The target is an exosome protein from Candidatus Verstraetearchaeota; the sequence may cover only one domain of it.

Target sequence: MISSLSLSTITHATEDPEKVKAALLNLLPKDLRTSITINQTSAKGHHGNPIILLNFEISDPESAKEVFSHILRSLPHTELSQIHDQLNLFYDGKSALFLRIDKQSAYLGSLRLSPSDDVIKLRVNFTRGDPSSISRFISSHLS

Starting binder, a 64-residue minibinder: MEVLVIYPETGEEEIREFSSLEELLAWYEENRSRIEIGDPEGDVTLLLNATLEDVKNWYRYVYQ

Backbone model:
Amino acid sequence: MISSLSLSTITHATEDPEKVKAALLNLLPKDLRTSITINQTSAKGHHGNPIILLNFEISDPESAKEVFSHILRSLPHTELSQIHDQLNLFYDGKSALFLRIDKQSAYLGSLRLSPSDDVIKLRVNFTRGDPSSISRFISSHLS
Amino acid sequence: MEVLVIYPETGEEEIREFSSLEELLAWYEENRSRIEIGDPEGDVTLLLNATLEDVKNWYRYVYQ
């Protein structure tokens, strides 16, 4: 069902890269945090200002499932219900589910969905993008 | 997939369309020394001579 998971974000020129990396790692169960290599890519923002893209991917399906479950359990119940009830806003209808997690809250250890642009982007890949199976997996975390 | 292509020597910009990440990577490998690529809005632009791995990382962020 779940085949892989990726997390990505940017470090703005004014931010401490180590704090942004810590925010990324806070989305993981503690036992996985030391085994992850965060990839870095230098880029430019809209005004030519330097930025750093940070990302990693979990390609092991069992580990990806563990991370996704951890994130779902860590969200406020109202936000988890929102994902379930409005799945079409998060699922692309093909093979991937997307969540946007507030970067500052993640740094402080609290996971929250955010509509803003300053987020950690979560992508969850599925081997078969069946909306019913995805909905059932999410709802199993609501009780 | 629309990609902003910037030619730093002239300042010219264009939008190129690619049907897949694989098509983009093949084209990019041949052109990376003379262009920068970014999203169409210009929010995230790779540096000249970015690696193929950099392009994959950029793609994951921009086209999520």

All the structures described here, and all the effects on binding, are computed predictions; none has been measured.

The first variant carries Y61L, on the second helix of the binder. The mutation is predicted to be neutral, so the starting design remains the parent. In the parent, Y61 lies across target residues S8, T9, I10, L53 and K121, and its backbone hydrogen-bonds to K121. L61 keeps that backbone bond and all the packing except the contact with K121. Elsewhere, the binder's Q64 gains a hydrogen bond to R123. The likely reason for so little change is that leucine is also a large nonpolar side chain, so it can still cover I10 and L53 without the aromatic ring.

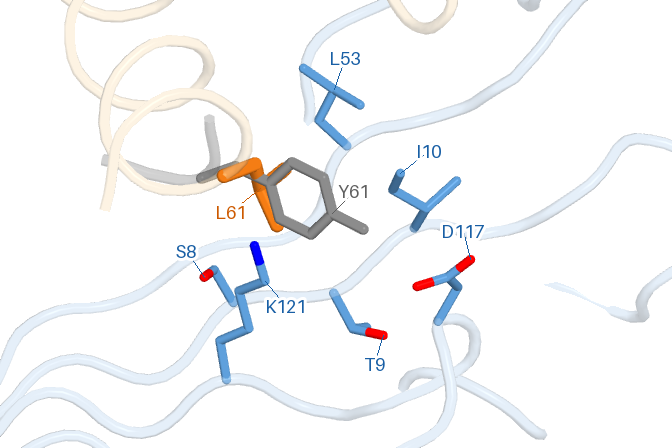
Close-up of Y61L, with the old side chain in gray, the new one in orange and target residues including I10, L53 and K121 in blue. These views use one predicted model apiece and draw its polar contacts as dashes; a bond that most other predictions lack is treated as absent in the text.

The next variant has D54L, also on the second helix. This one is predicted to be strongly deleterious, and the parent stays as it was. D54 hydrogen-bonds to the target's T41 and rests against it. With leucine there, the prediction no longer settles on a dependable arrangement of the two chains, so the new contacts cannot be read. A plausible reason is polarity: leucine sets a greasy side chain beside T41 and has no way to hydrogen-bond to it.

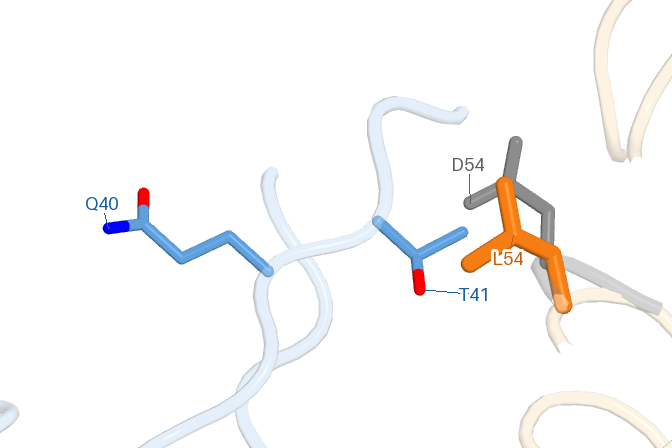
Close-up of D54L, with target residues Q40 and T41.

A double variant follows, R60Q with Y61R, two neighbors on the second helix. Together the mutations are predicted to be strongly deleterious, and neither is kept. In the parent, R60 forms a salt bridge with E57 of the target; Q60 gives that up and hydrogen-bonds to S6 instead. R61 still touches T9, I10 and K121, keeps its backbone bond to K121, and adds a side-chain hydrogen bond to the backbone of V119. However, it loses the packing on S8 and L53 and brings a positive charge close to K121, which is also positive. That repulsion may be part of the problem, though this pair alone cannot say which mutation does the harm.

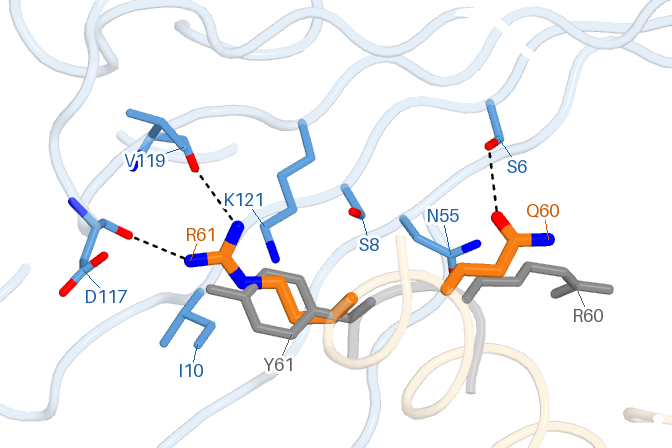
Close-up of Y61R and R60Q, with target residues including S6, N55, V119 and K121.

L47F and Y61V are then made together, the first in a binder loop and the second on the helix. The pair is predicted to be beneficial, and this variant becomes the new parent. F47 touches the same target residues as L47 did: S42, A43 and K44. V61 is smaller than tyrosine and gives up S8, T9 and K121 as packing partners, but it holds I10 and L53, adds N55 and keeps the backbone bond to K121. Around them, D43 gains a backbone-to-backbone hydrogen bond with H46, N57 moves its packing from N55 to N39, and R60 exchanges its salt bridge with E57 for packing on N55. Q64 no longer packs on F98. One reading is that both new side chains are nonpolar and suit the surfaces they cover, but the gain belongs to the pair and cannot be divided.

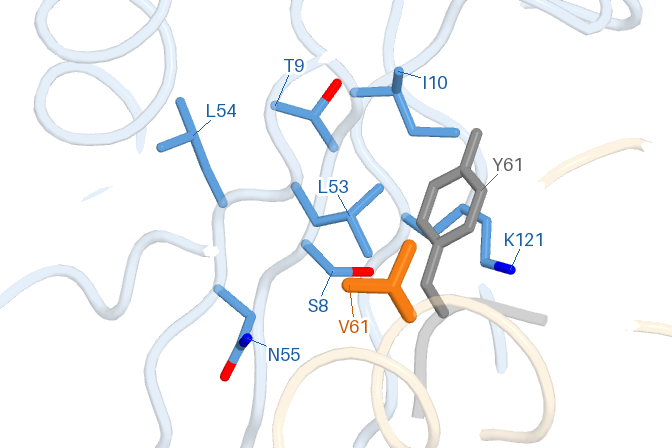
Close-up of Y61V, with target residues including I10, L53, N55 and K121.

From this parent, D54E and N57F are tried together on the second helix. The combination is predicted to be strongly deleterious, and the parent is unchanged. E54 retains a hydrogen bond to T41 but not the packing. N57 had packed on N39 and hydrogen-bonded to T41; F57 spreads over N39, Q40, T41, L53, L54 and N55, yet makes no hydrogen bond. R60 also loses its contact with N55. More contact does not bring a better prediction here, perhaps because phenylalanine cannot satisfy the polar groups around it as asparagine can. The two mutations are not separated.

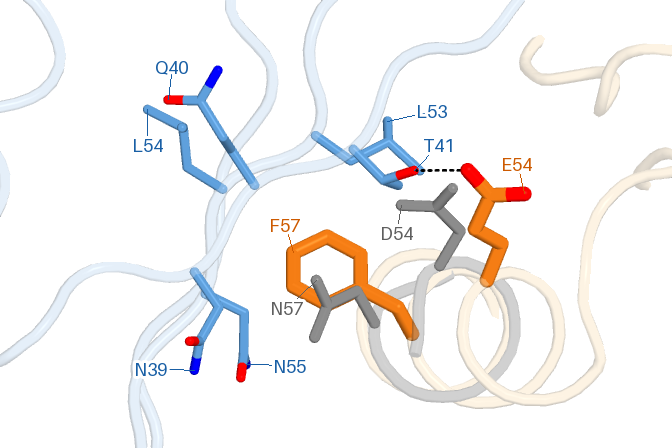
Close-up of N57F and D54E, with target residues including N39, T41, L53 and N55.

The next variant combines E36P, in a binder strand, with Q64H, at the very end of the chain. It is predicted to be strongly deleterious, and the parent is retained. E36 forms a salt bridge with K44 of the target, while Q64 makes only slight contact with F98 and R123. The variant gives no dependable placement, so neither new side chain can be assigned contacts. Proline has no charge to offer K44, which may contribute, but the effect of Q64H is not isolated.

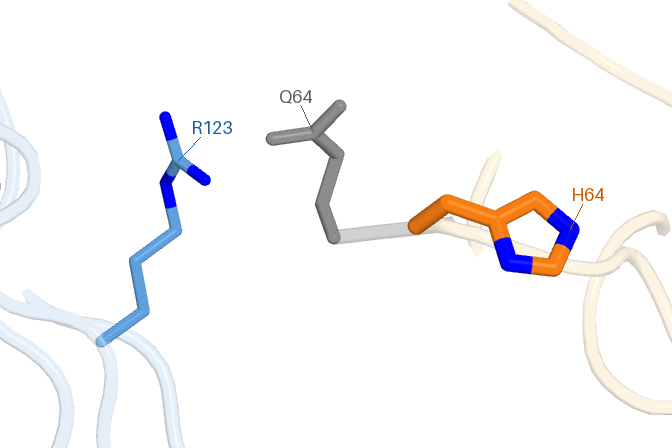
Close-up of Q64H, with the variant laid onto the earlier design's pose and target residue R123 shown.

L46M changes a loop residue beside F47. It is predicted to be deleterious, and L46 stays. L46 only grazes T41, S42, A43 and K44, whereas M46 packs on T41. On paper that is a firmer contact, so the contacts do not explain the loss.

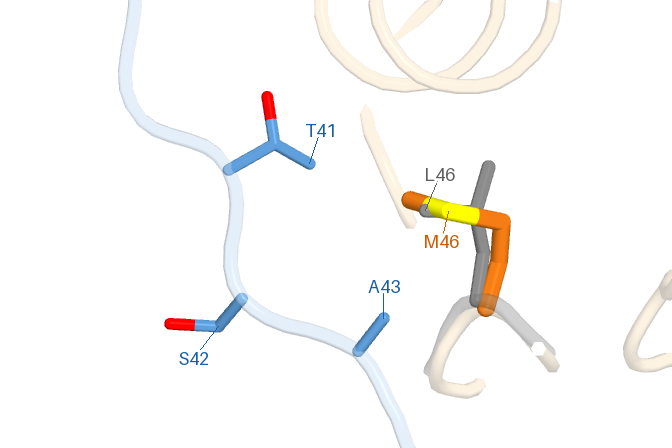
Close-up of L46M, with target residues T41, S42 and A43.

T45A and Q64S come next, one in the loop and one at the end of the chain. As a pair they are predicted to be deleterious, and neither is carried forward. T45 shares a backbone-to-backbone hydrogen bond with K44 and also packs on it. A45 keeps the bond but loses the packing, as expected from a smaller side chain. S64 has only faint contact with S8, F98 and K121, and the backbone bond from V61 to K121 disappears. Which mutation matters more remains open.

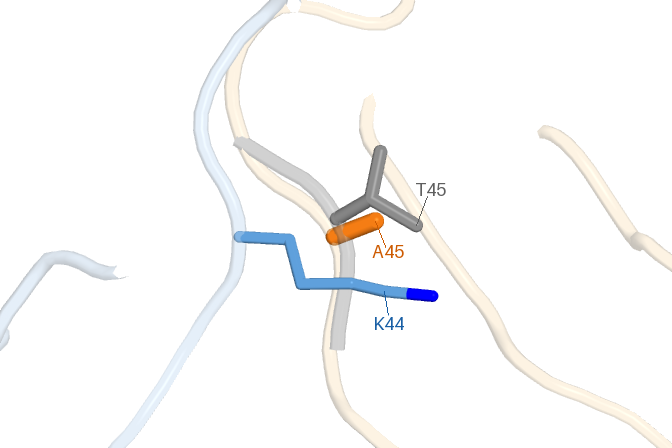
Close-up of T45A, with target residue K44.

N57S and V61K are both on the helix face that meets the target. Combined, they are predicted to be strongly deleterious, so the parent stands. N57 packs on N39 and hydrogen-bonds to T41; V61 covers I10, L53 and N55, with its backbone bonded to K121. No reliable pose emerges for the variant, so the replacement contacts are unknown. A lysine at 61 would put a charged side chain where a nonpolar one had covered I10 and L53, a plausible source of trouble, but the share due to N57S cannot be told.

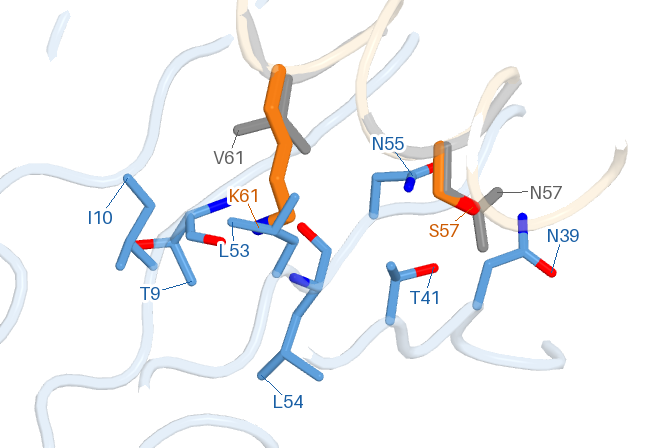
Close-up of V61K and N57S, with the variant laid onto the earlier design's pose and target residues including I10, N39, T41 and L53.

W58I replaces a helix tryptophan that packs on the target's L53. The mutation is predicted to be strongly deleterious, and W58 is kept. I58 still reaches L53, and V61 even picks up S8, while N57 loses its packing on N39. Since isoleucine is nonpolar too, the likely shortfall is size: it is much smaller than tryptophan and has no aromatic ring to lay against L53.

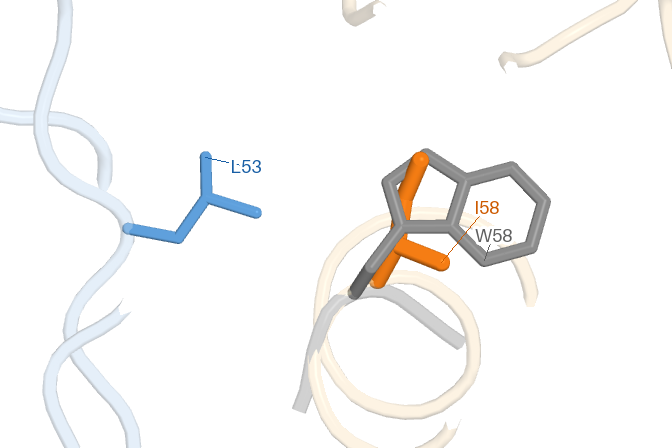
Close-up of W58I, with target residue L53.

V44T is a change in the binder loop. It is predicted to be neutral, and the parent keeps its valine. V44 packs on I51 and L53, while T44 packs on L53 alone. Threonine is close to valine in size, which may be why losing the contact with I51 costs so little.

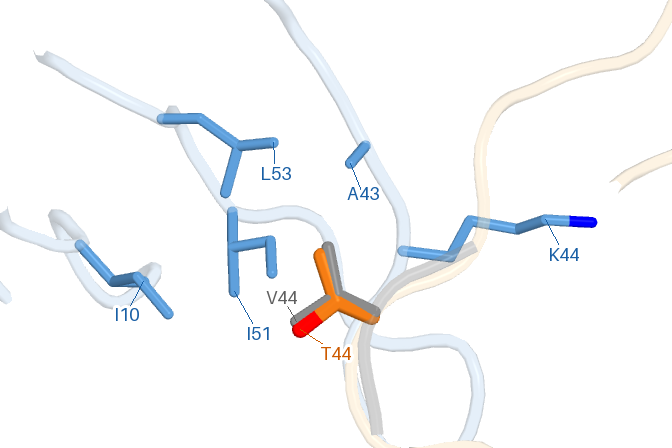
Close-up of V44T, with target residues including K44, I51 and L53.

F47D returns to the loop position that lies over S42, A43 and K44. The mutation is predicted to be deleterious, and F47 remains. D47 forms a salt bridge with K44 but gives up the packing on all three residues. Farther off, N57 loses N39 and R60 loses N55. The new charge pair apparently does not make up for the lost bulk of the aromatic side chain.

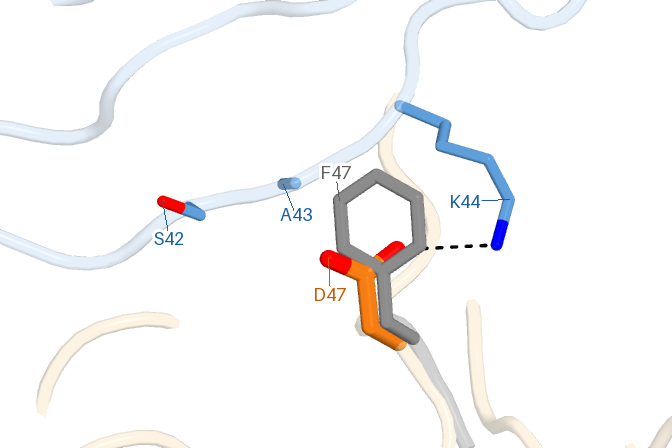
Close-up of F47D, with target residues S42, A43 and K44.

T45P and Q64R are made together. This variant is predicted to be strongly deleterious, and the parent does not change. P45 preserves both the backbone bond to K44 and the packing on it. R64 packs on F98 and its backbone hydrogen-bonds to R123. Nearby, though, D43 loses both of its hydrogen bonds to H46. Proline is rigid and may disturb the loop around it, but Q64R changes at the same time, so this stays tentative.

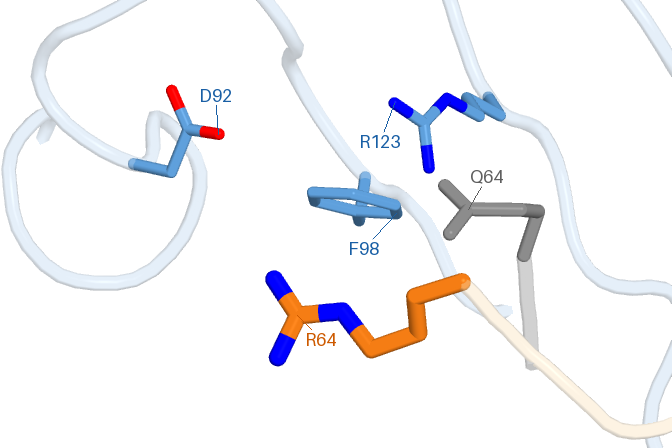
Close-up of Q64R, with target residues D92, F98 and R123.

D43N alters the loop residue facing H46. It is predicted to be neutral, and D43 is retained. N43 makes the same two hydrogen bonds to H46, one between backbones and one from the side chain. Asparagine is similar in size and still polar, so the negative charge itself seems to matter little here.

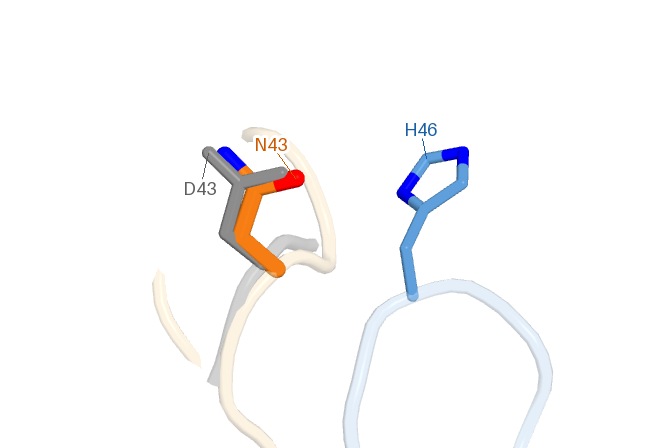
Close-up of D43N, with target residue H46.

F47L and D54E are combined next, the first restoring the starting design's residue at 47. The pair is predicted to be deleterious, and the parent holds. L47 packs on S42 and K44 but misses A43. E54 packs on T41 without the hydrogen bond that D54 makes, and R60 loses N55. Leucine's smaller, non-aromatic side chain may cover the loop-facing surface less well, but the longer acid at 54 could equally be responsible.

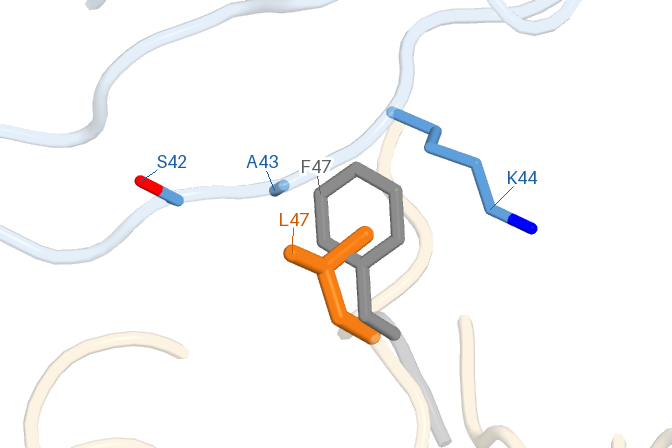
Close-up of F47L, with target residues S42, A43 and K44.

R60Q is now tested by itself, on the second helix of the current parent. It is predicted to be beneficial, and it is carried forward. R60 packs on N55, while Q60 only brushes against it. N57 gains a hydrogen bond to N39, but both D54 and N57 lose theirs to T41. This balance does not clearly explain the gain. It does suggest that R60Q was not what spoiled the earlier pairing with Y61R, although the parent was different then.

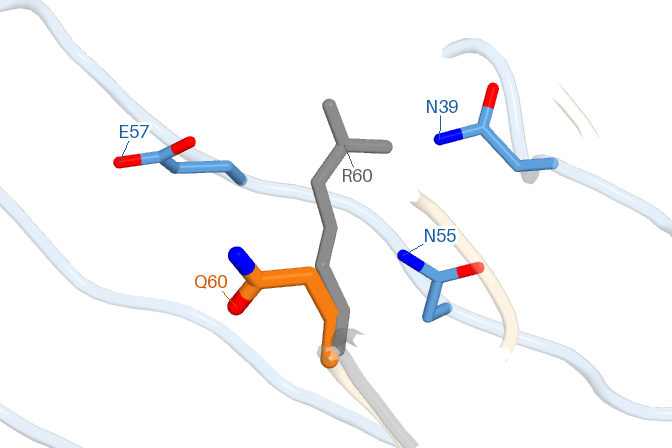
Close-up of R60Q, with target residues N39, N55 and E57.

The best design overall is this last one, carrying L47F, R60Q and Y61V, and it is predicted to be beneficial relative to the starting design.

Final binder: MEVLVIYPETGEEEIREFSSLEELLAWYEENRSRIEIGDPEGDVTLFLNATLEDVKNWYQVVYQ

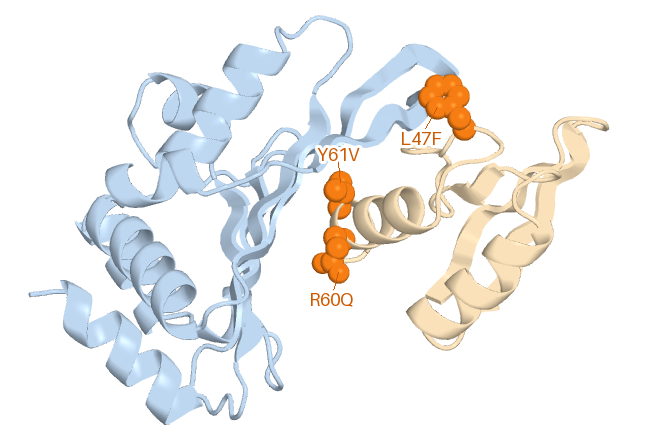
The whole final complex, with the target in pale blue, the binder in pale orange and the side chains that differ from the start as orange spheres.

What the predictions favor for this target is a nonpolar core with polar contacts around it. The core sits over I10, I51 and L53. Position 58 calls for a large aromatic: tryptophan packs on L53, and isoleucine is a poor substitute. Position 61 does well with a nonpolar side chain; leucine matches tyrosine, and valine belongs to a beneficial pair. Arginine and lysine there appear only in strongly deleterious pairs, so a positive charge near K121 is best avoided, with some doubt. At 44, valine and threonine serve equally.

Over S42, A43 and K44, position 47 favors a bulky nonpolar side chain, probably phenylalanine, over aspartate, even though aspartate can pair with K44. Beside it, leucine at 46 is preferred to methionine for no visible reason. Position 43 needs a polar side chain that can hydrogen-bond to H46, and either aspartate or asparagine will do.

Near T41 and N39, position 54 should keep its aspartate: leucine fails on its own, and glutamate occurs only in losing pairs. Asparagine at 57 also looks worth keeping, though its replacements were never tested alone. The same caution covers E36, which pairs with K44, as well as T45 and Q64. At 60, glutamine is favored over arginine once valine is at 61. Above all, added contact or a new salt bridge is no guarantee of a better prediction if it costs a side chain that already suits its surroundings.